Mutating a nanobody against a DUF1127 protein

The target is a DUF1127 domain-containing protein from Rhodobacterales: MAHYTDISRTAGTGLISVVRNMVEGIRLSFARQRAFTTTYNQLDALSDHELADIGLSRGDILDIARETAARI

The starting nanobody, numbered sequentially along its chain: QVQLVESGGGLVQAGDSLRLSCAASGRTFEDLHMGWFRQAPGKERERVASINRSGSSTDYADSVKGRFTISRDNAKRTLYLQMNTLKPEDTAVYYCAALDFDLNSYWGQGTQVTVSS

This is the structural model for those sequences.
Amino acid sequence: MAHYTDISRTAGTGLISVVRNMVEGIRLSFARQRAFTTTYNQLDALSDHELADIGLSRGDILDIARETAARI
Amino acid sequence: QVQLVESGGGLVQAGDSLRLSCAASGRTFEDLHMGWFRQAPGKERERVASINRSGSSTDYADSVKGRFTISRDNAKRTLYLQMNTLKPEDTAVYYCAALDFDLNSYWGQGTQVTVSS
């Protein structure tokens, strides 16, 4: 009887941790996609002159968005 | 909070090579997207080359492709521009530029490159 209680409590704790880690990984992936899209759209809306003023060209936008998302 | 200092400019003849350096201090160098810009007298500033934070992706203006190479050494906190087969049209002030993850931009004071025919 103590065996099933200990196993159930231990198994339940371990399973909850595994599920939580998988859910956190999925949430992080969505957050990164949102960060990518937001950054890309913000920079893409700038003119070529405005991009140059901050040290970018239009060819840099994709790399910036990818790197910003990956930092999340 | 990031200071950029260019060096390596000078007067050279057409066909010569020159290597520009940009030393960065302040924030973590690996967090900086970086590039080289130039401005010739009477012209607007133009992007010459750029490099992503890891160094895995580069981009070049059409006018310098095949002649110029951008690179970075994160351990030395230094950005480079190797300029080969220089032409009088490359005469300009060359600026190092950086962008951090918060989209703050930083610029160096510039280094003069003059290519005589």

All structures and binding changes here come from computer predictions, not measurements.

Is it correct to say that the H33R variant outperforms the starting nanobody, the first template, in binding the target?

Prediction: No, it underperforms. The binder's His33, in CDR1, rests against target Asp60 and Ile64. Arginine might seem a natural partner for the aspartate, but the variant cannot be placed reliably on the target. The compact histidine ring may fit this spot better than a long, charged chain.

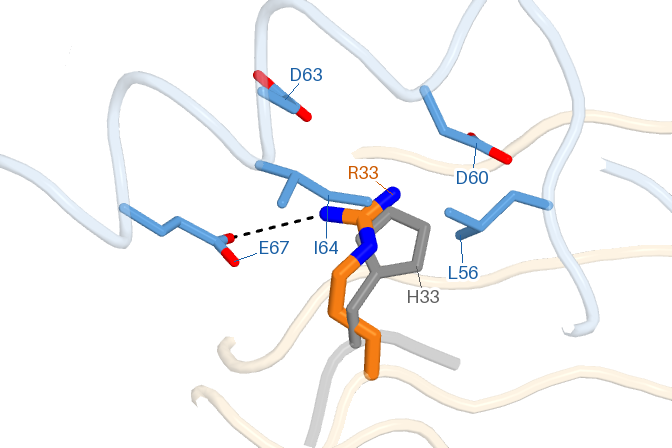
H33R, with the old side chain in gray, the new one in orange, and target residues including Asp60 and Ile64 in blue. Throughout, dashed lines are the polar contacts of just the one model drawn; the discussion ignores those that don't recur across predictions.

If L103M were made, would binding to the target suffer?

Prediction: No, binding would improve, and this variant becomes the template. In CDR3, the binder's Leu103 only grazes target Leu43 and Ile64. Methionine brushes target Thr39, Ile64 and Thr68 just as lightly, while binder Leu99 loses its contact with Ile64. A flexible, unbranched side chain may settle more easily here, but the contacts do not clearly explain the gain.

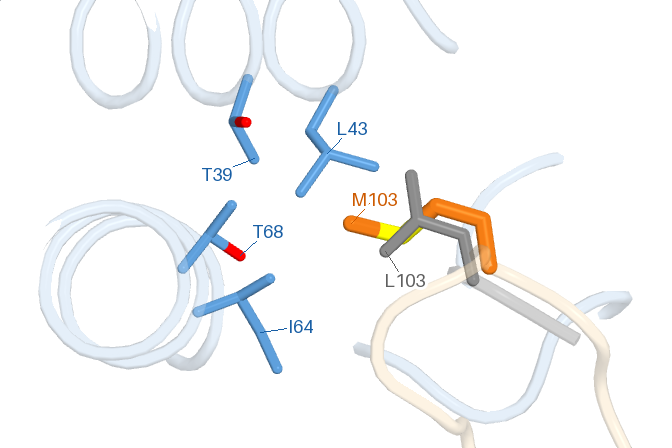
L103M with target Thr39, Leu43, Ile64 and Thr68.

True or false: S105G would boost the binder's affinity for the target.

Prediction: False; affinity drops sharply. Ser105 in the binder's CDR3 sits against target Ile54, and with glycine no dependable complex emerges. Removing the side chain probably costs that contact and may also loosen the loop.

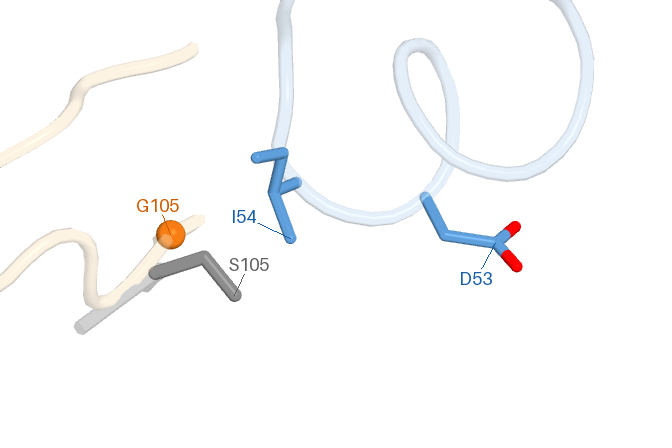
S105G with target Asp53 and Ile54.

Statement: R53S would impair recognition of the target. True?

Prediction: True, recognition would be severely impaired. The binder's Arg53, in CDR2, lies against target Glu67 and holds it through a salt bridge and a backbone hydrogen bond. The serine variant has no clear binding position, plausibly because a short, neutral side chain cannot replace the charge pairing.

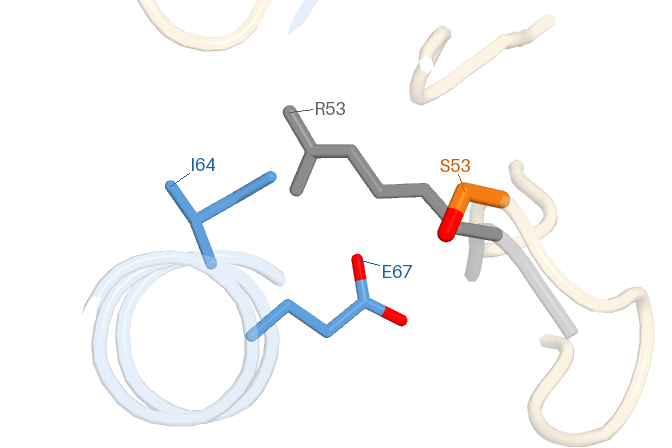
R53S with target Ile64 and Glu67.

How does the variant with both H33F and M103L stack up against the template on binding?

Prediction: Far behind it. In the template, binder His33 touches target Leu56, Asp60 and Ile64, while binder Met103 makes only glancing contacts. The double mutant finds no convincing fit. Phenylalanine would put a wholly nonpolar ring beside an aspartate, which may be unfavourable, but this round also undoes the helpful L103M, so the loss cannot be assigned to H33F alone.

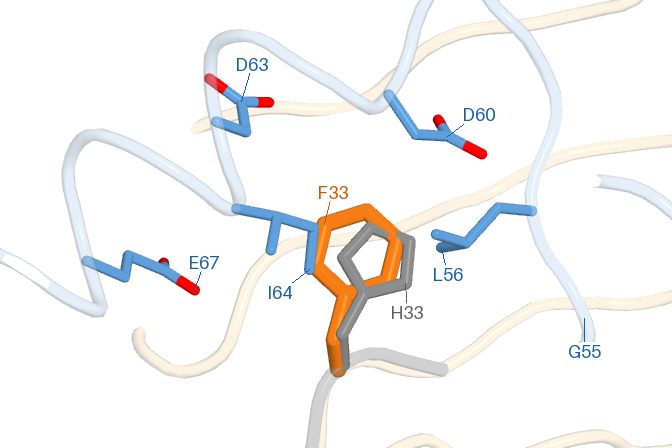
H33F with target residues including Leu56, Asp60 and Ile64.

What is the effect of F101L on binding to the target?

Prediction: Strongly unfavourable; binding suffers. The binder's Phe101, in CDR3, lies across Glu67, Thr68 and Arg71 on a target helix. With leucine, the arrangement of the complex becomes uncertain. Hydrophobicity alone seems insufficient, and a flat ring may be needed to cover the long glutamate and arginine side chains.

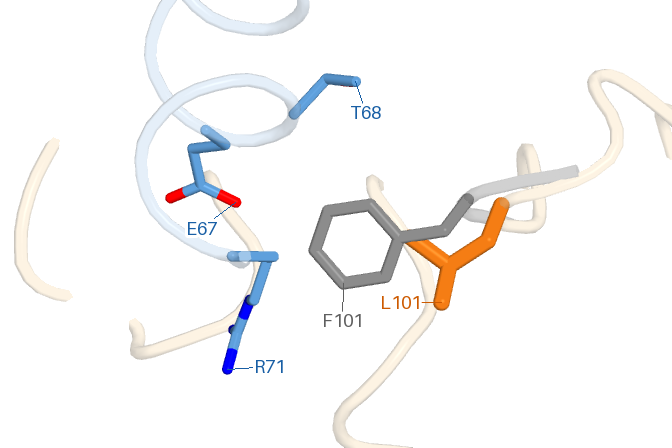
F101L with target Glu67, Thr68 and Arg71.

Is it correct to say that the L99D variant binds the target better than the template does?

Prediction: No, it underperforms by a wide margin. Leu99 in the binder's CDR3 makes a hydrophobic contact with target Leu56, and the aspartate variant cannot be positioned with any certainty. Burying a carboxylate against leucine is likely to be costly, since it gives up water without gaining a polar partner.

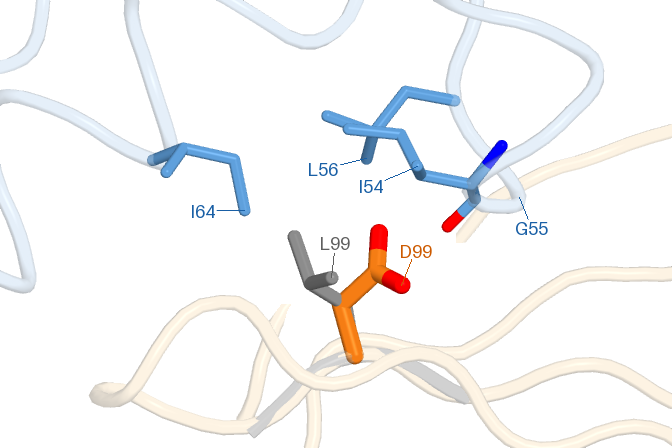
L99D, laid onto the earlier design's pose, with target Ile54, Gly55, Leu56 and Ile64.

If S50N were made, would binding suffer?

Prediction: Yes, binding would suffer greatly. The hydroxyl of binder Ser50, in CDR2, forms a hydrogen bond with target Asp60. Asparagine can also donate hydrogen bonds, yet it yields no reliable complex. Its larger amide may not fit the space or the geometry that serine uses.

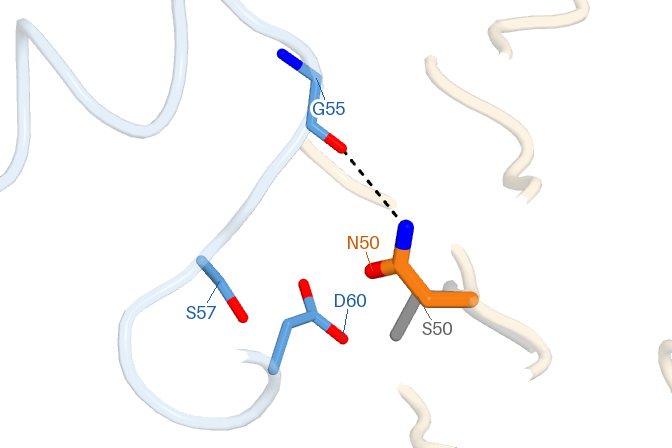
S50N with target Gly55, Ser57 and Asp60.

True or false: D31E and S57R together would boost affinity.

Prediction: False; affinity stays about level, and neither mutation is kept. Binder position 31, in CDR1, has no lasting contact with the target as either aspartate or glutamate. In CDR2, binder Ser57 hydrogen-bonds to target Asp63. Arginine instead leans on Asp63 and forms a salt bridge with it, but also comes near target Arg66. Attraction and repulsion may cancel, though this round does not separate the two mutations.

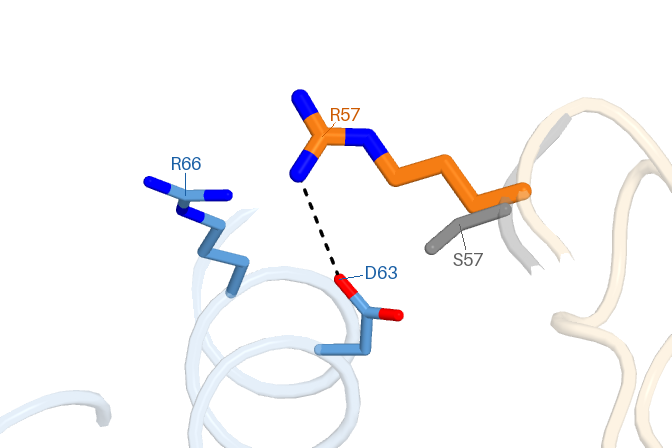
S57R with target Asp63 and Arg66.

Statement: S50G would impair recognition of the target. True?

Prediction: True, recognition would be impaired. Glycine gives up the hydrogen bond from binder Ser50 to target Asp60 and makes no stable contact of its own. Binder His33 gains a hydrogen bond to Asp60, apparently without making up the loss. Taken with S50N, this suggests that the position needs a side chain both small and able to donate a hydrogen bond.

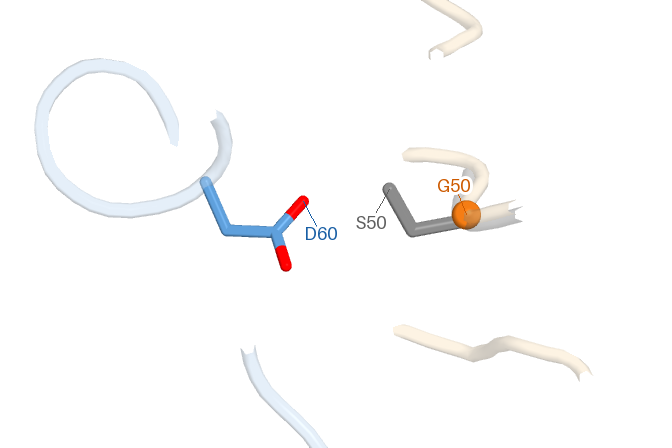
S50G with target Asp60.

How does the S57H variant stack up against the template on binding?

Prediction: Roughly level, so serine stays. Histidine at binder position 57 preserves the hydrogen bond to target Asp63 and also rests against that residue. The added contact brings no evident benefit.

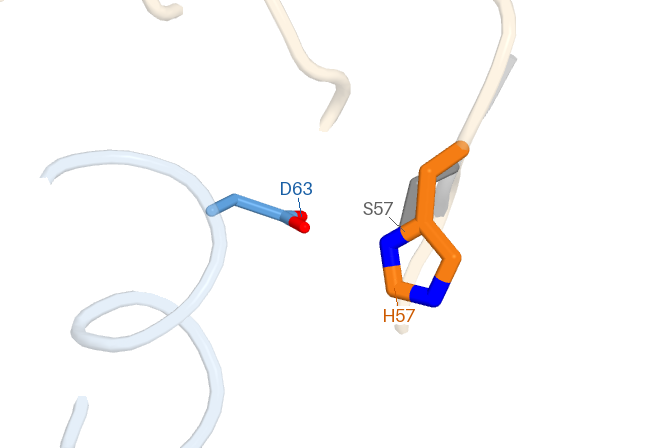
S57H with target Asp63.

How would you characterise the effect of S57Y on binding?

Prediction: Very unfavourable. Where binder Ser57 hydrogen-bonds to target Asp63, tyrosine leaves the nanobody without a well-defined position on the target. Size alone is an unlikely cause, since arginine and histidine are tolerated. Tyrosine's combination of length and rigidity may be harder to accommodate.

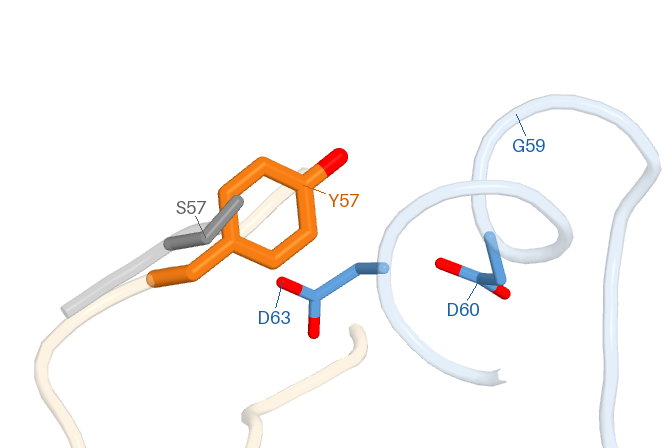
S57Y with target Gly59, Asp60 and Asp63.

Is it correct to say that the variant with L99V and F101W outperforms the template in binding?

Prediction: Yes, it does, and both mutations enter the template. Binder Val99 keeps leucine's hydrophobic contact with target Leu56. Binder Trp101 lies against target Glu67 and Arg71, as phenylalanine does, but no longer against Thr68. The broader ring may cover those long side chains better, or the smaller valine may ease the fit of CDR3. Neither mutation is tested alone, so the credit belongs to the pair.

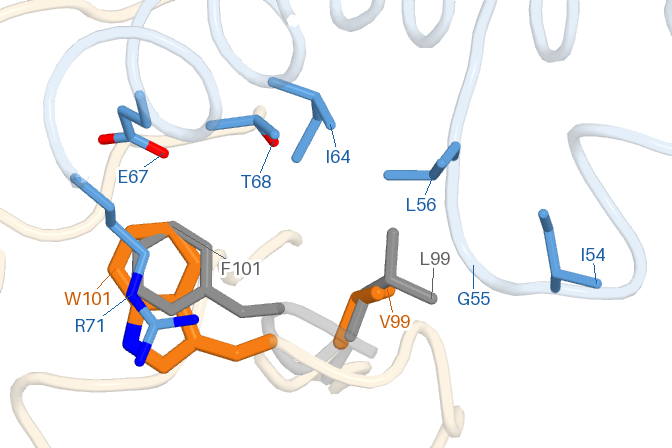
L99V and F101W with target residues including Leu56, Glu67, Thr68 and Arg71.

If R53Y were made, would binding to the target suffer?

Prediction: Yes, and badly. The binder's Arg53 still pairs with target Glu67 in this template, and the tyrosine variant gives no trustworthy complex. A large neutral residue fares poorly here, just as the small serine does, which points to arginine's charge as more important than its bulk.

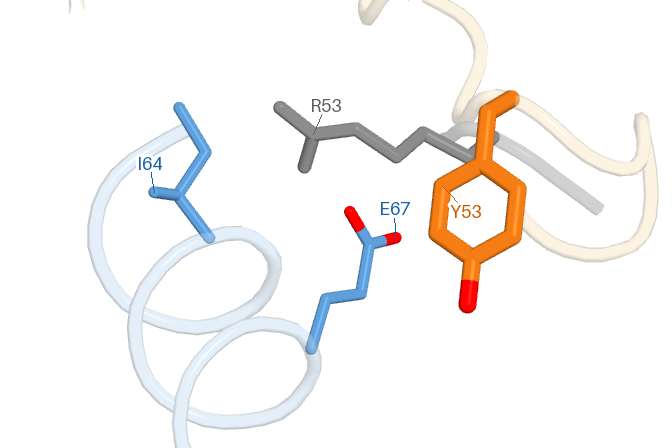
R53Y with target Ile64 and Glu67.

True or false: D59K would raise the binder's affinity for the target.

Prediction: True, affinity goes up, and the mutation joins the template. The binder's Asp59, in CDR2, sits close to another negative charge, target Asp60. Lysine removes that pairing and forms a salt bridge with target Asp63, while binder Asn52 gains a hydrogen bond to target Glu67. Exchanging repulsion for attraction along this acidic helix is the likely source of the gain.

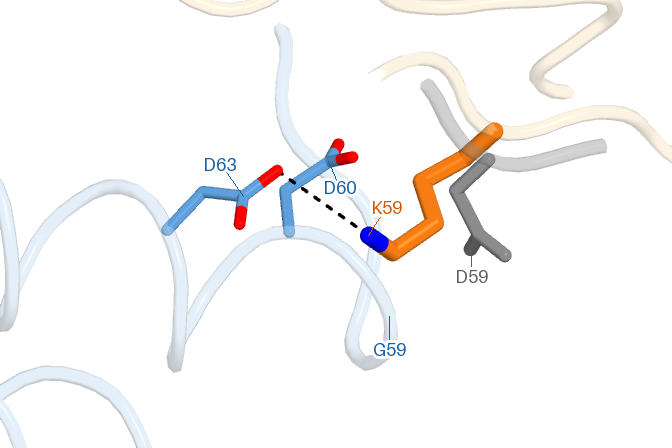
D59K with target Gly59, Asp60 and Asp63.

Statement: H33R, made on the current template, would impair recognition. True?

Prediction: True, recognition would be impaired, so histidine stays. This time the arginine variant can be placed on the target. It keeps histidine's contact with target Ile64 and forms a salt bridge with Glu67, but leaves Leu56 and Asp60. Binder Asn52 loses its hydrogen bond and packing with Glu67, although binder Lys59 gains a contact with target Gly59. The new salt bridge seems to be worth less than the interactions it displaces.

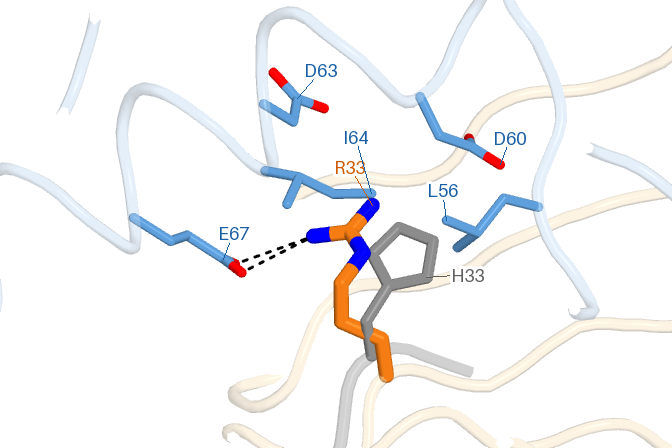
H33R with target Leu56, Asp60, Asp63, Ile64 and Glu67.

How does the R53P variant compare with the template on binding?

Prediction: It falls behind and is not kept. Proline at binder position 53 still touches target Glu67, but lacks arginine's salt bridge and backbone hydrogen bond, consistent with having neither a charge nor a backbone NH. Binder Asn52 and Trp101 also lose their packing against Glu67, and binder His33 parts from target Leu56, while binder Met103 gains a contact with target Ile64. The missing charge is common to all the replacements here, but the contacts do not explain why proline's setback is milder than those of serine and tyrosine.

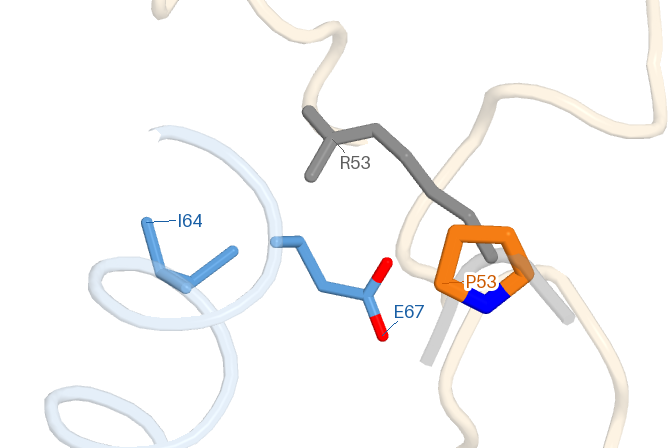
R53P with target Ile64 and Glu67.

The best design overall carries L103M, L99V, F101W and D59K: QVQLVESGGGLVQAGDSLRLSCAASGRTFEDLHMGWFRQAPGKERERVASINRSGSSTKYADSVKGRFTISRDNAKRTLYLQMNTLKPEDTAVYYCAAVDWDMNSYWGQGTQVTVSS

It is predicted to bind far better than the starting nanobody, with moderate confidence in the modelled interface.

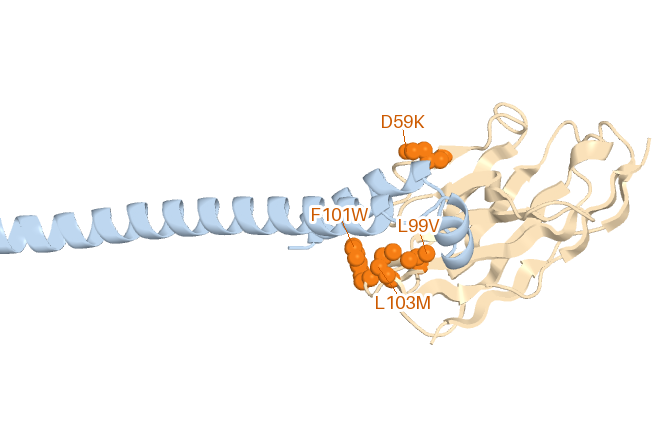
The final complex, with the target in pale blue, the binder in pale orange and the side chains that differ from the start as orange spheres.

What does this target want from a binder?

The predictions favour positive charges and hydrogen-bond donors in CDR2, facing the target's acidic Asp60, Asp63 and Glu67. Binder Arg53 and Asn52 engage Glu67, Lys59 and Ser57 engage Asp63, and Ser50 joins framework Arg47 at Asp60. Placement matters as well as charge: histidine is preferred to arginine at binder position 33, and the variant with arginine at 57 gains nothing.

In CDR3, they favour a nonpolar residue at 99 against target Leu56, an aromatic ring at 101 against target Glu67 and Arg71, and serine at 105 against target Ile54. Methionine is preferred to leucine at 103 and touches target Leu43 in the final model. The binder's framework Phe37 and Trp107 cover the region around target Gly55, though no round tests them.

The predictions argue against removing the charge at binder position 53, placing an aspartate at 59 or 99, or trading the ring at 101 for leucine. They also disfavour glycine at 50 or 105, asparagine at 50 and tyrosine at 57, all positions where a small serine already serves well.